How does a small protein hold on to a sheet that offers bare backbone along its edge, charged side chains on its face and greasy patches in between? That is the problem posed by this autotransporter outer membrane beta-barrel domain-containing protein from Aeromonas veronii. The effects described here come from a structural model, and both structures and outcomes are predictions that no experiment has checked.

Target sequence: EYKITPCSVGQILVPCLKNVRDLALAAWGRTDNDTELDVLKGSFKTTTGLISANLTGGYDVGEYLLRPKLALFYSHNKSDAFNYTGSLPYANQIYNVTLRVNENSFEYATSEASGDISRIFTTTDGVQIIPALRLGVRYDIERPNDGQILNENLTMESTTPWSGSARIALAVAPQRHQRFEVITGYYSIGRQDLDLWDIRFNAAVNF

Starting binder, 73 residues: EAYYAFIQVIFTGDSGQPPEVTFSAVVVSPAEEEEDEDEDDEDEEELNELMEEQDEENEALIHLLMAAPFPRR

Folding the sequences together gives this model.
């Protein structure tokens, strides 16, 4: 849980009564990762600390709710050492290859601009149905190992810093204090190095 | 006496990897004895704030997956 006022001192130029919210998050975690480089495969664990900040507006335009968003994300990461292993044919023979990658610290920083459009439909029984669409663009300010030399025999490919995203959601509120939501998104439009998606199911009920 | 249960299941996939599944559940107790008349509006606003906080956490998790130091394929 974090605490933040809807209006901070740094927002003197942004009216406090505007439909603008700022949210900040700090977290840490550890993940398991798989990697492939041609015939070489490896696995490693990463420990990550992260900070994010978001500025979101909300504007009613007719029957639609428009929510523009600006976001910044920063993480500091440490990956455990691991081995790439595989088999390479050379000179009419097959050689088993092991390539050591030492533990590594890196940063990931990115910015995002996106917008959400939604509308509430009410059935004759009073059930609210709320479809939503979000589109966004992300620019990676700092990307780990982009075009970097990992050792004397291994250089990482450089990739585009841009990516697009699209997210659709459907929420159903049968009663005032009950809300069910399904959200699905694709976050790597224009990236050939990633195929990142999610599906999220949310339920909130009063009892 | 009224409580909110918030349940979330997330499936996340990347580059042909098996999907990861995350499950979370939180029970939230609303503040007692703040107002007699407009508690319904306060409950709805509290639920909206909870949903927005969860959306923000999911966005941060997406960014963790974007921080891939080594190629995934």

The binder's first strand pairs with the target's last strand, from Trp197 to Phe207. Its long helix lies across the target's sheet and ends in a tail that reaches the surrounding loops. Every mutation is in the binder, and each mutant is compared with the parent sequence, the best design up to that point.

## Mutant 1: position 49

Problem: What happens when glutamate 49, in the helix, is changed to aspartate?

Solution: The mutation is predicted to be tolerated. Glu49 only grazes the target's Arg21, whereas the shorter Asp49 forms a salt bridge with it. The binder's Glu52 already pairs with that arginine, so another partner may add little. The parent sequence stays.

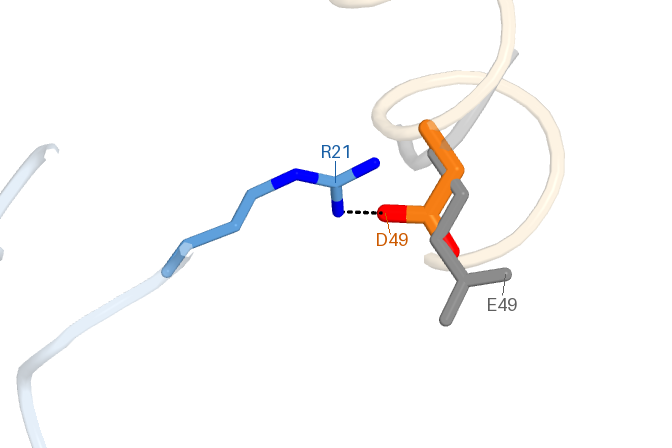
Glutamate 49 to aspartate beside Arg21, with the old side chain in gray, the new one in orange and the target in blue. The close-ups each come from a single predicted structure, whose polar contacts are dashed; only those that persist from model to model count as bonds in the text.

## Mutant 2: positions 9 and 52

Problem: What follows from valine 9 to leucine in the first strand, with glutamate 52 to lysine in the helix?

Solution: The modelled interaction is about as strong as before. Leu9 keeps the backbone hydrogen bonding to the target's Phe201 and adds side-chain contact. Lys52 gives up the salt bridge to the target's Arg21. A gain may offset a loss, or both may be minor; neither mutation is kept.

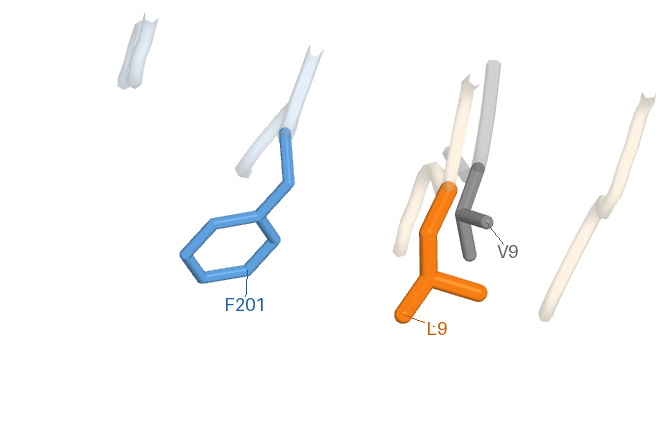
Valine 9 to leucine, with the target's Phe201.

## Mutant 3: position 5

Problem: How does the first strand respond to alanine 5 to serine?

Solution: The predicted effect is neutral, and alanine stays. The more polar serine loses contact with the target's Phe207 but still pairs with the backbone of Val205, which may be what matters here.

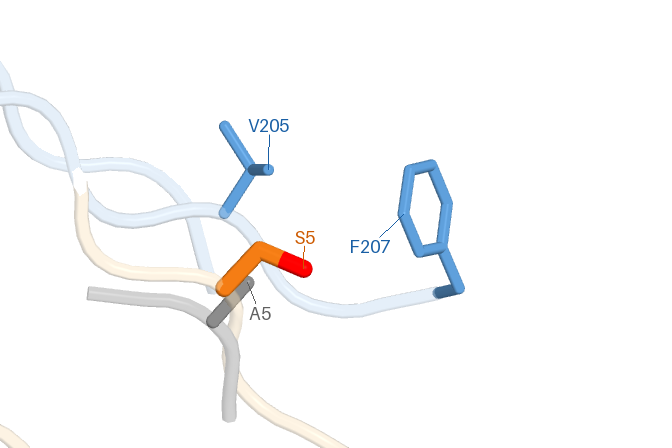
Alanine 5 to serine, with the target's Val205 and Phe207.

## Mutant 4: position 2

Problem: And alanine 2 to serine, at the start of that strand?

Solution: Affinity is expected to be essentially unchanged. Ala2 only brushes the target's Asn206 and Phe207, and Ser2 brushes just Asn206, so little seems to be at stake. The parent sequence stands.

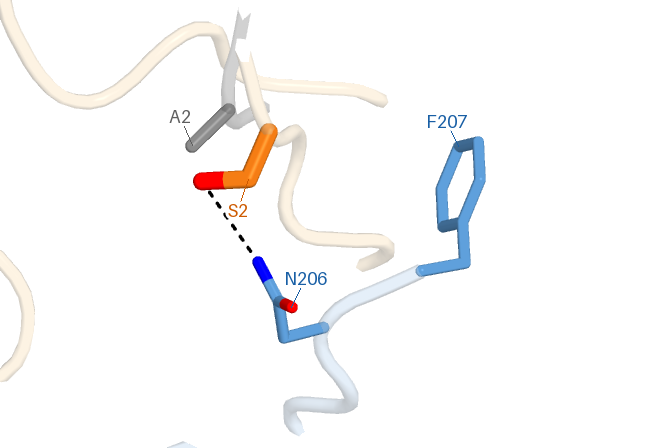
Alanine 2 to serine, with the target's Asn206 and Phe207.

## Mutant 5: positions 57 and 58

Problem: What is the effect of glutamate 57 to alanine with asparagine 58 to serine, both in the helix?

Solution: The pair is predicted to be tolerated but is not retained. Position 57 hardly reaches the target's Leu25 in either form, and Ser58 rests against the target's Arg200 as Asn58 does. The smaller side chains apparently do much the same job.

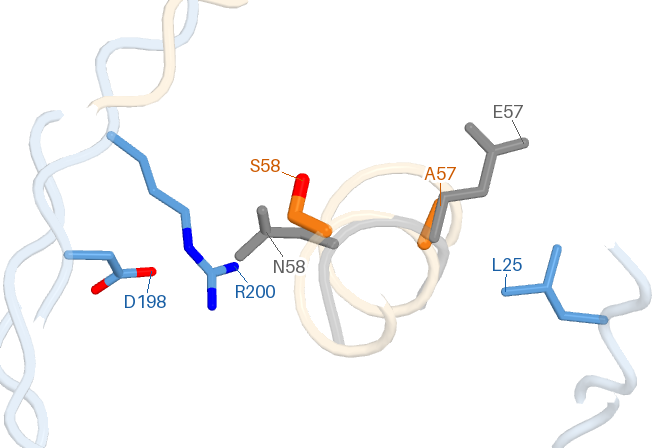
Glutamate 57 to alanine and asparagine 58 to serine, with the target's Leu25, Asp198 and Arg200.

## Mutant 6: positions 9 and 67

Problem: What comes of valine 9 to asparagine in the strand, with alanine 67 to glutamate at the helix's end?

Solution: The pair is predicted to be severely damaging and is discarded. In the parent sequence, Val9 pairs with the target's Phe201 and Ala67 sits against its Tyr108. The mutant cannot be placed reliably, so its contacts are unknown. Asparagine favors strands less than valine does, and glutamate may bury a charge where a methyl group fits; either could be responsible.

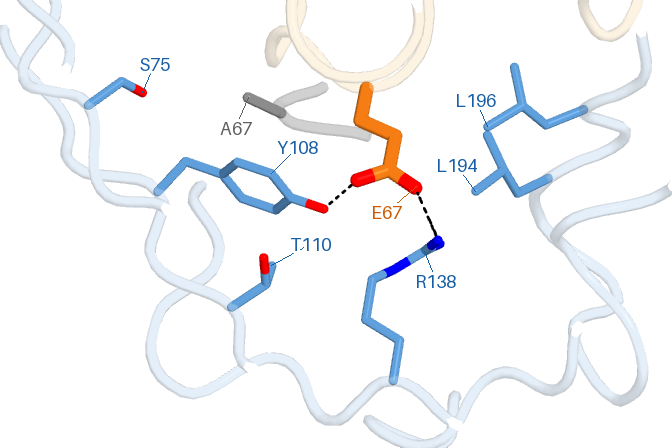
Alanine 67 to glutamate, with target residues including Tyr108, Arg138 and Leu194.

## Mutant 7: positions 1 and 51

Problem: How does the binder fare with glutamate 1 to glycine at its tip and methionine 51 to phenylalanine in the helix?

Solution: The modelled interaction gets much stronger, and this mutant becomes the parent sequence. Glu1 merely skims the target's Phe207, while Gly1 makes a backbone hydrogen bond to Asn206. Phe51 keeps methionine's contacts with the target's Arg179 and Glu181 and extends to Asn202 and Ala204. A broad, rigid ring plausibly covers this patch better, though the credit cannot be divided between the mutations.

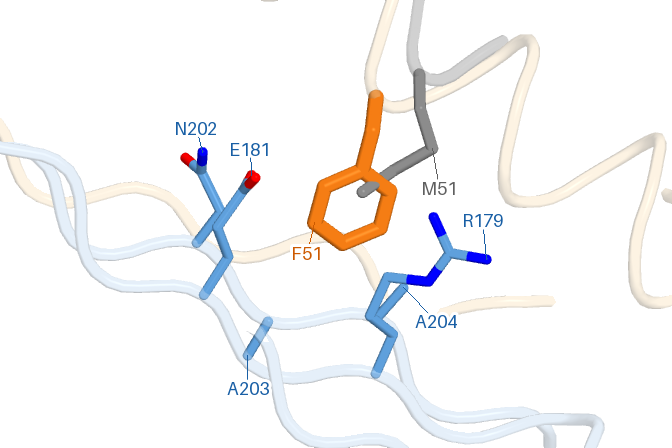
Methionine 51 to phenylalanine, with the target's Arg179, Glu181, Asn202 and Ala204.

## Mutant 8: positions 55 and 71

Problem: What about aspartate 55 to phenylalanine in the helix, with proline 71 to glycine in the tail?

Solution: These mutations are expected to reduce affinity and are dropped. Asp55 forms salt bridges with the target's Arg134, Arg167 and Arg200; the uncharged ring replaces none of them. Gly71 loses proline's backbone hydrogen bonds to the target's Thr35 and Glu36. Lost charge pairing and a looser tail could both contribute.

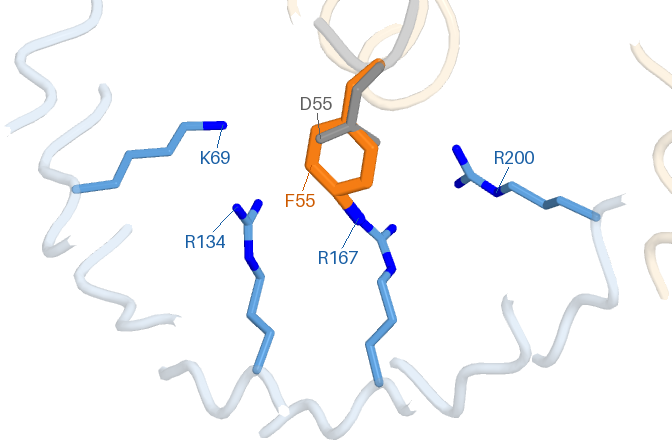
Aspartate 55 to phenylalanine, with the target's Lys69, Arg134, Arg167 and Arg200.

## Mutant 9: positions 40 and 59

Problem: What do aspartate 40 to glutamate and glutamate 59 to tyrosine do in the helix?

Solution: The predicted effect is negative, so the parent sequence stays. Glu40 still touches the target's Arg176 but loses the salt bridge. Tyr59 lies against the target's Phe73 and Tyr187 and hydrogen-bonds to Arg167, giving up glutamate's salt bridges to Lys69, Arg134 and Arg167. This basic patch probably prefers an acid, despite the target's nearby Glu112, although position 40 may share the blame.

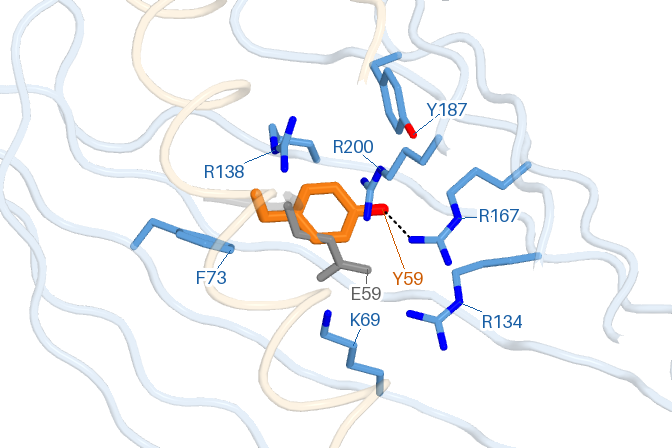
Glutamate 59 to tyrosine, with target residues including Lys69, Phe73, Arg134, Arg167 and Tyr187.

## Mutant 10: positions 66 and 69

Problem: What results from methionine 66 to alanine late in the helix, with proline 69 to tyrosine in the tail?

Solution: The modelled interaction gets far weaker, and both mutations are dropped. Met66 reaches the target's Tyr108, Arg138, Leu194 and Leu196; alanine keeps only Tyr108. Tyr69 trades proline's contacts with the target's Phe44, Phe106 and Asn145 for Leu194. The binder's Phe70 also leaves the target's Phe44, Phe82 and Val101, suggesting both an emptied pocket and a displaced tail.

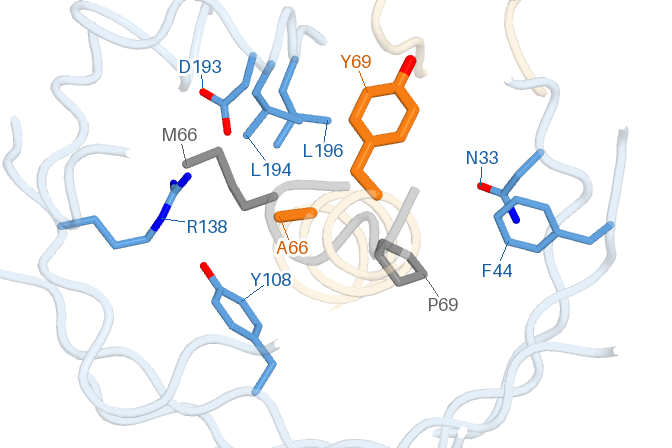
Methionine 66 to alanine and proline 69 to tyrosine, with target residues including Phe44, Tyr108, Leu194 and Leu196.

## Mutant 11: position 13

Problem: What does glycine 13 to phenylalanine do, near the end of the first strand?

Solution: The mutation is predicted to be advantageous and joins the parent sequence. Glycine offers only backbone pairing with the target's Trp197. Phenylalanine keeps that pairing and lays its ring against Trp197 and Ile199, while the binder's Pro19 loses contact with Trp197. This single mutation earns the credit, probably by covering hydrophobic surface and stiffening the strand.

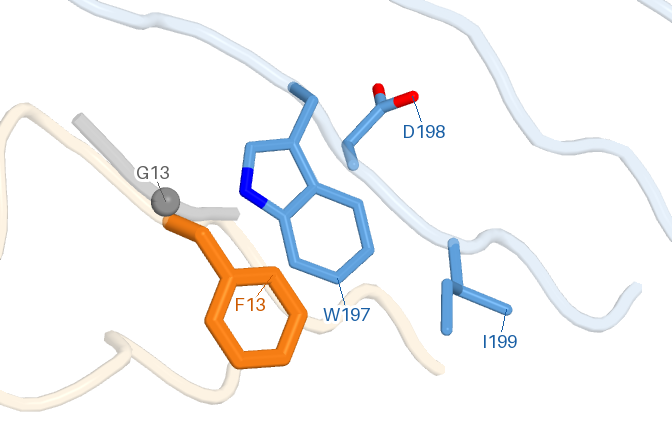
Glycine 13 to phenylalanine, with the target's Trp197, Asp198 and Ile199.

## Mutant 12: position 14

Problem: What happens next door, with aspartate 14 to isoleucine?

Solution: The predicted effect is negligible, and aspartate stays. Both side chains lean on the target's Leu196. Isoleucine looks the better chemical match, but the binder's Phe13 loses touch with the target's Ile199, perhaps cancelling any benefit.

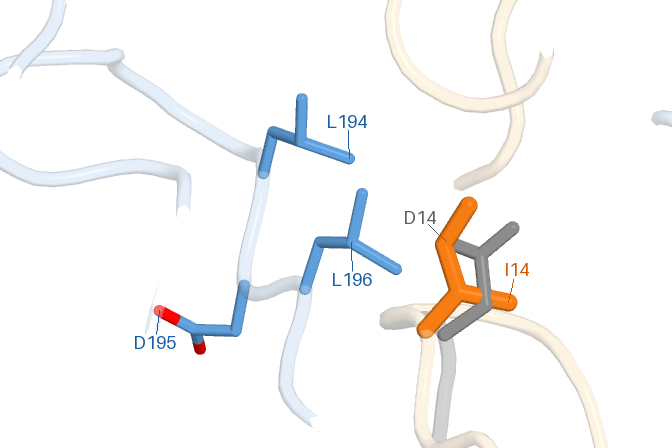
Aspartate 14 to isoleucine, with the target's Leu194, Asp195 and Leu196.

## Mutant 13: positions 10 and 11

Problem: How does the strand take isoleucine 10 to arginine with phenylalanine 11 to aspartate?

Solution: The pair is expected to reduce affinity sharply and is discarded. Arg10 touches the target's Arg200, as isoleucine does, but brings a like charge. Asp11 still pairs with the target's Ile199 but loses the ring's contact with Phe201. The binder's tip also loses backbone hydrogen bonds to the target's Asn206 and Phe207, so the disturbance seems to spread along the strand.

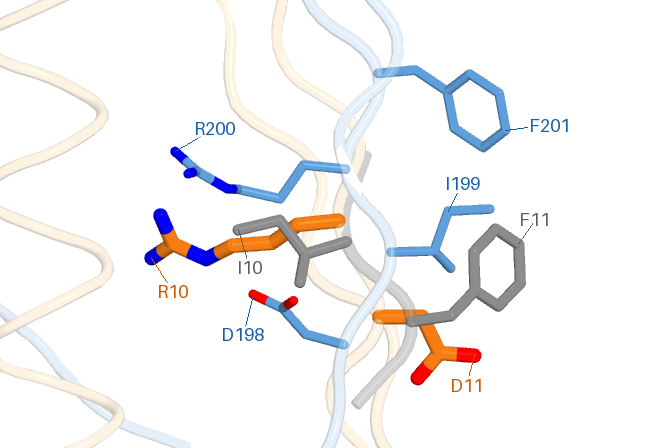
Isoleucine 10 to arginine and phenylalanine 11 to aspartate, with the target's Ile199, Arg200 and Phe201.

## Mutant 14: position 71

Problem: What is the effect of proline 71 to alanine, alone in the tail?

Solution: It is predicted to be tolerated, and proline stays. The tail shifts, with Ala71 meeting the target's Phe106 instead of hydrogen-bonding to Thr35 and Glu36. Those bonds appear replaceable, which points toward position 55 as the trouble in mutant 8, although glycine is more flexible than alanine.

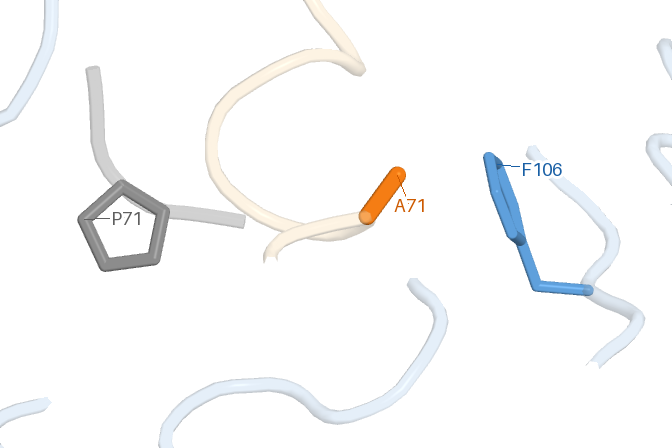
Proline 71 to alanine, with the old binder laid onto the new pose and the target's Phe106.

## Mutant 15: position 5

Problem: How does alanine 5 to leucine compare?

Solution: The modelled interaction holds about level, so alanine remains. Leucine keeps the backbone pairing and the contact with the target's Phe207, and adds side-chain contact with Val205. With serine also tolerated, this position seems fairly indifferent to its side chain.

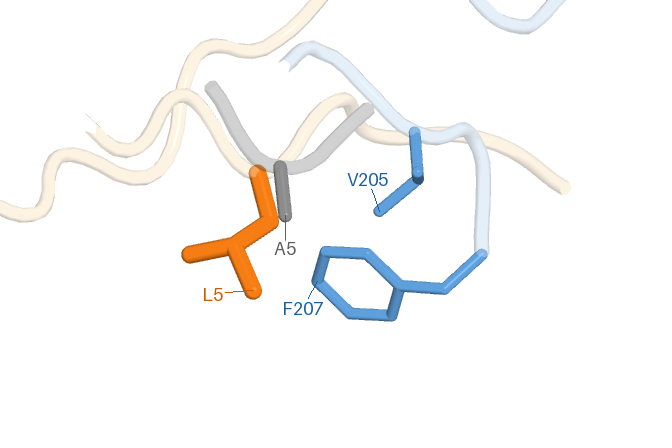
Alanine 5 to leucine, with the target's Val205 and Phe207.

## Mutant 16: position 66

Problem: What follows from methionine 66 to phenylalanine in the helix?

Solution: No real change in affinity is expected, and methionine stays. The ring keeps methionine's contacts with the target's Arg138, Tyr187, Ser188, Arg191, Leu194 and Leu196, and adds Tyr108. Either large hydrophobic side chain seems to fill this pocket adequately.

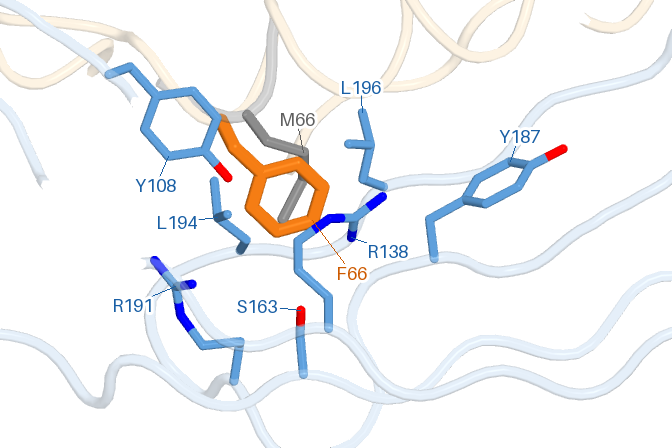
Methionine 66 to phenylalanine, with target residues including Tyr108, Arg138, Tyr187, Leu194 and Leu196.

## Mutant 17: positions 13 and 59

Problem: What comes of phenylalanine 13 to alanine in the strand, with glutamate 59 to methionine in the helix?

Solution: The pair is predicted to be damaging and is not kept. Ala13 touches the target's Trp197 but falls short of Ile199. Met59 exchanges salt bridges with the target's Arg167 and Arg200 for contact with Tyr187. Both losses echo earlier mutants, but their shares cannot be separated.

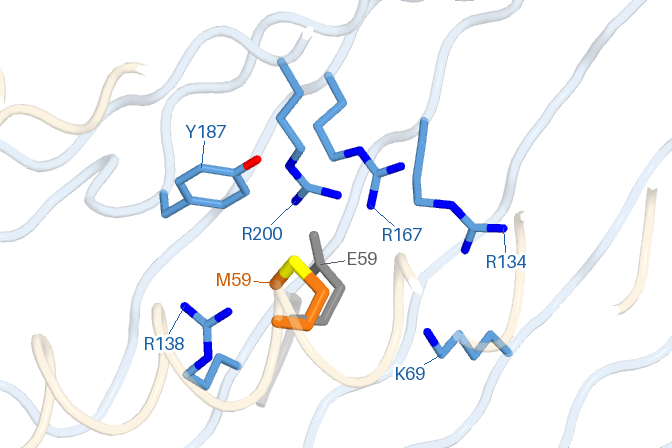
Glutamate 59 to methionine, with target residues including Arg167, Tyr187 and Arg200.

## Mutant 18: positions 47 and 51

Problem: What do leucine 47 to methionine and phenylalanine 51 to glutamine do in the helix?

Solution: The modelled interaction gets weaker, and the parent sequence stands. Met47 keeps contact with the target's His177 and adds Ala204. Gln51 hydrogen-bonds to the target's Glu181 but abandons the ring's packing across Arg179, Glu181, Asn202 and Ala204. That lost coverage is the likelier cause, though it is not tested alone.

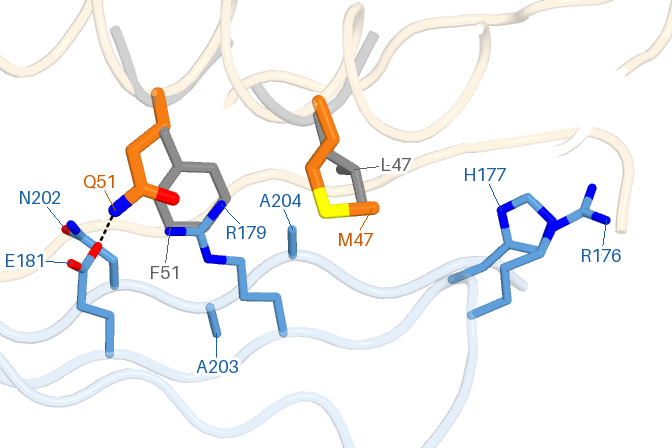
Leucine 47 to methionine and phenylalanine 51 to glutamine, with target residues including His177, Arg179, Glu181 and Ala204.

## What this target asks of a binder

The best design is mutant 11, carrying glutamate 1 to glycine, methionine 51 to phenylalanine and glycine 13 to phenylalanine. Its modelled interface is confident, and it is predicted to bind far better than the starting design.

Final sequence: GAYYAFIQVIFTFDSGQPPEVTFSAVVVSPAEEEEDEDEDDEDEEELNELFEEQDEENEALIHLLMAAPFPRR

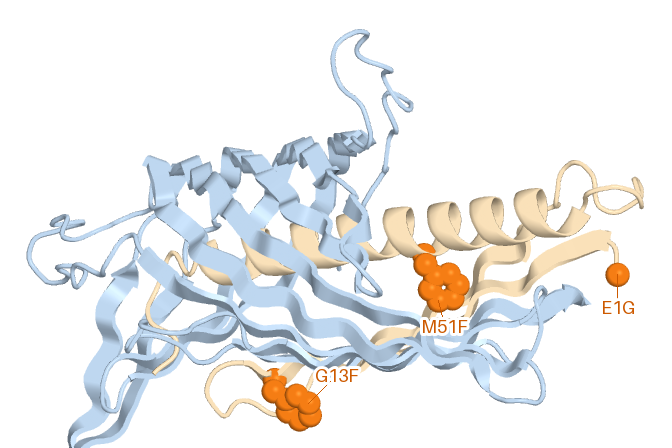
The final complex, with the target in pale blue, the binder in pale orange and side chains that differ from the start as orange spheres.

The predictions favor a binder strand that pairs along the target's edge, with hydrophobic residues at positions 9 to 11 and a ring at 13 over the target's Trp197 and Ile199. In the helix, they favor phenylalanine at 51, acids at 55 and 59 facing the target's arginine cluster, a large hydrophobic residue at 66 and alanine at 67. At the ends, they favor Gly1, and Pro69 with Phe70 against the target's aromatic patch around Phe44. Only position 13 shows a gain in isolation; the other preferences are inferred largely from paired mutations and contacts.

Binder positions 2, 5, 14, 49, 52, 57 and 58 accept the substitutions tried, and 71 accepts alanine. The predictions argue against polar or charged residues in the middle of the strand or at 67, against removing the acids at 55 and 59, and against shrinking 66 while enlarging 69.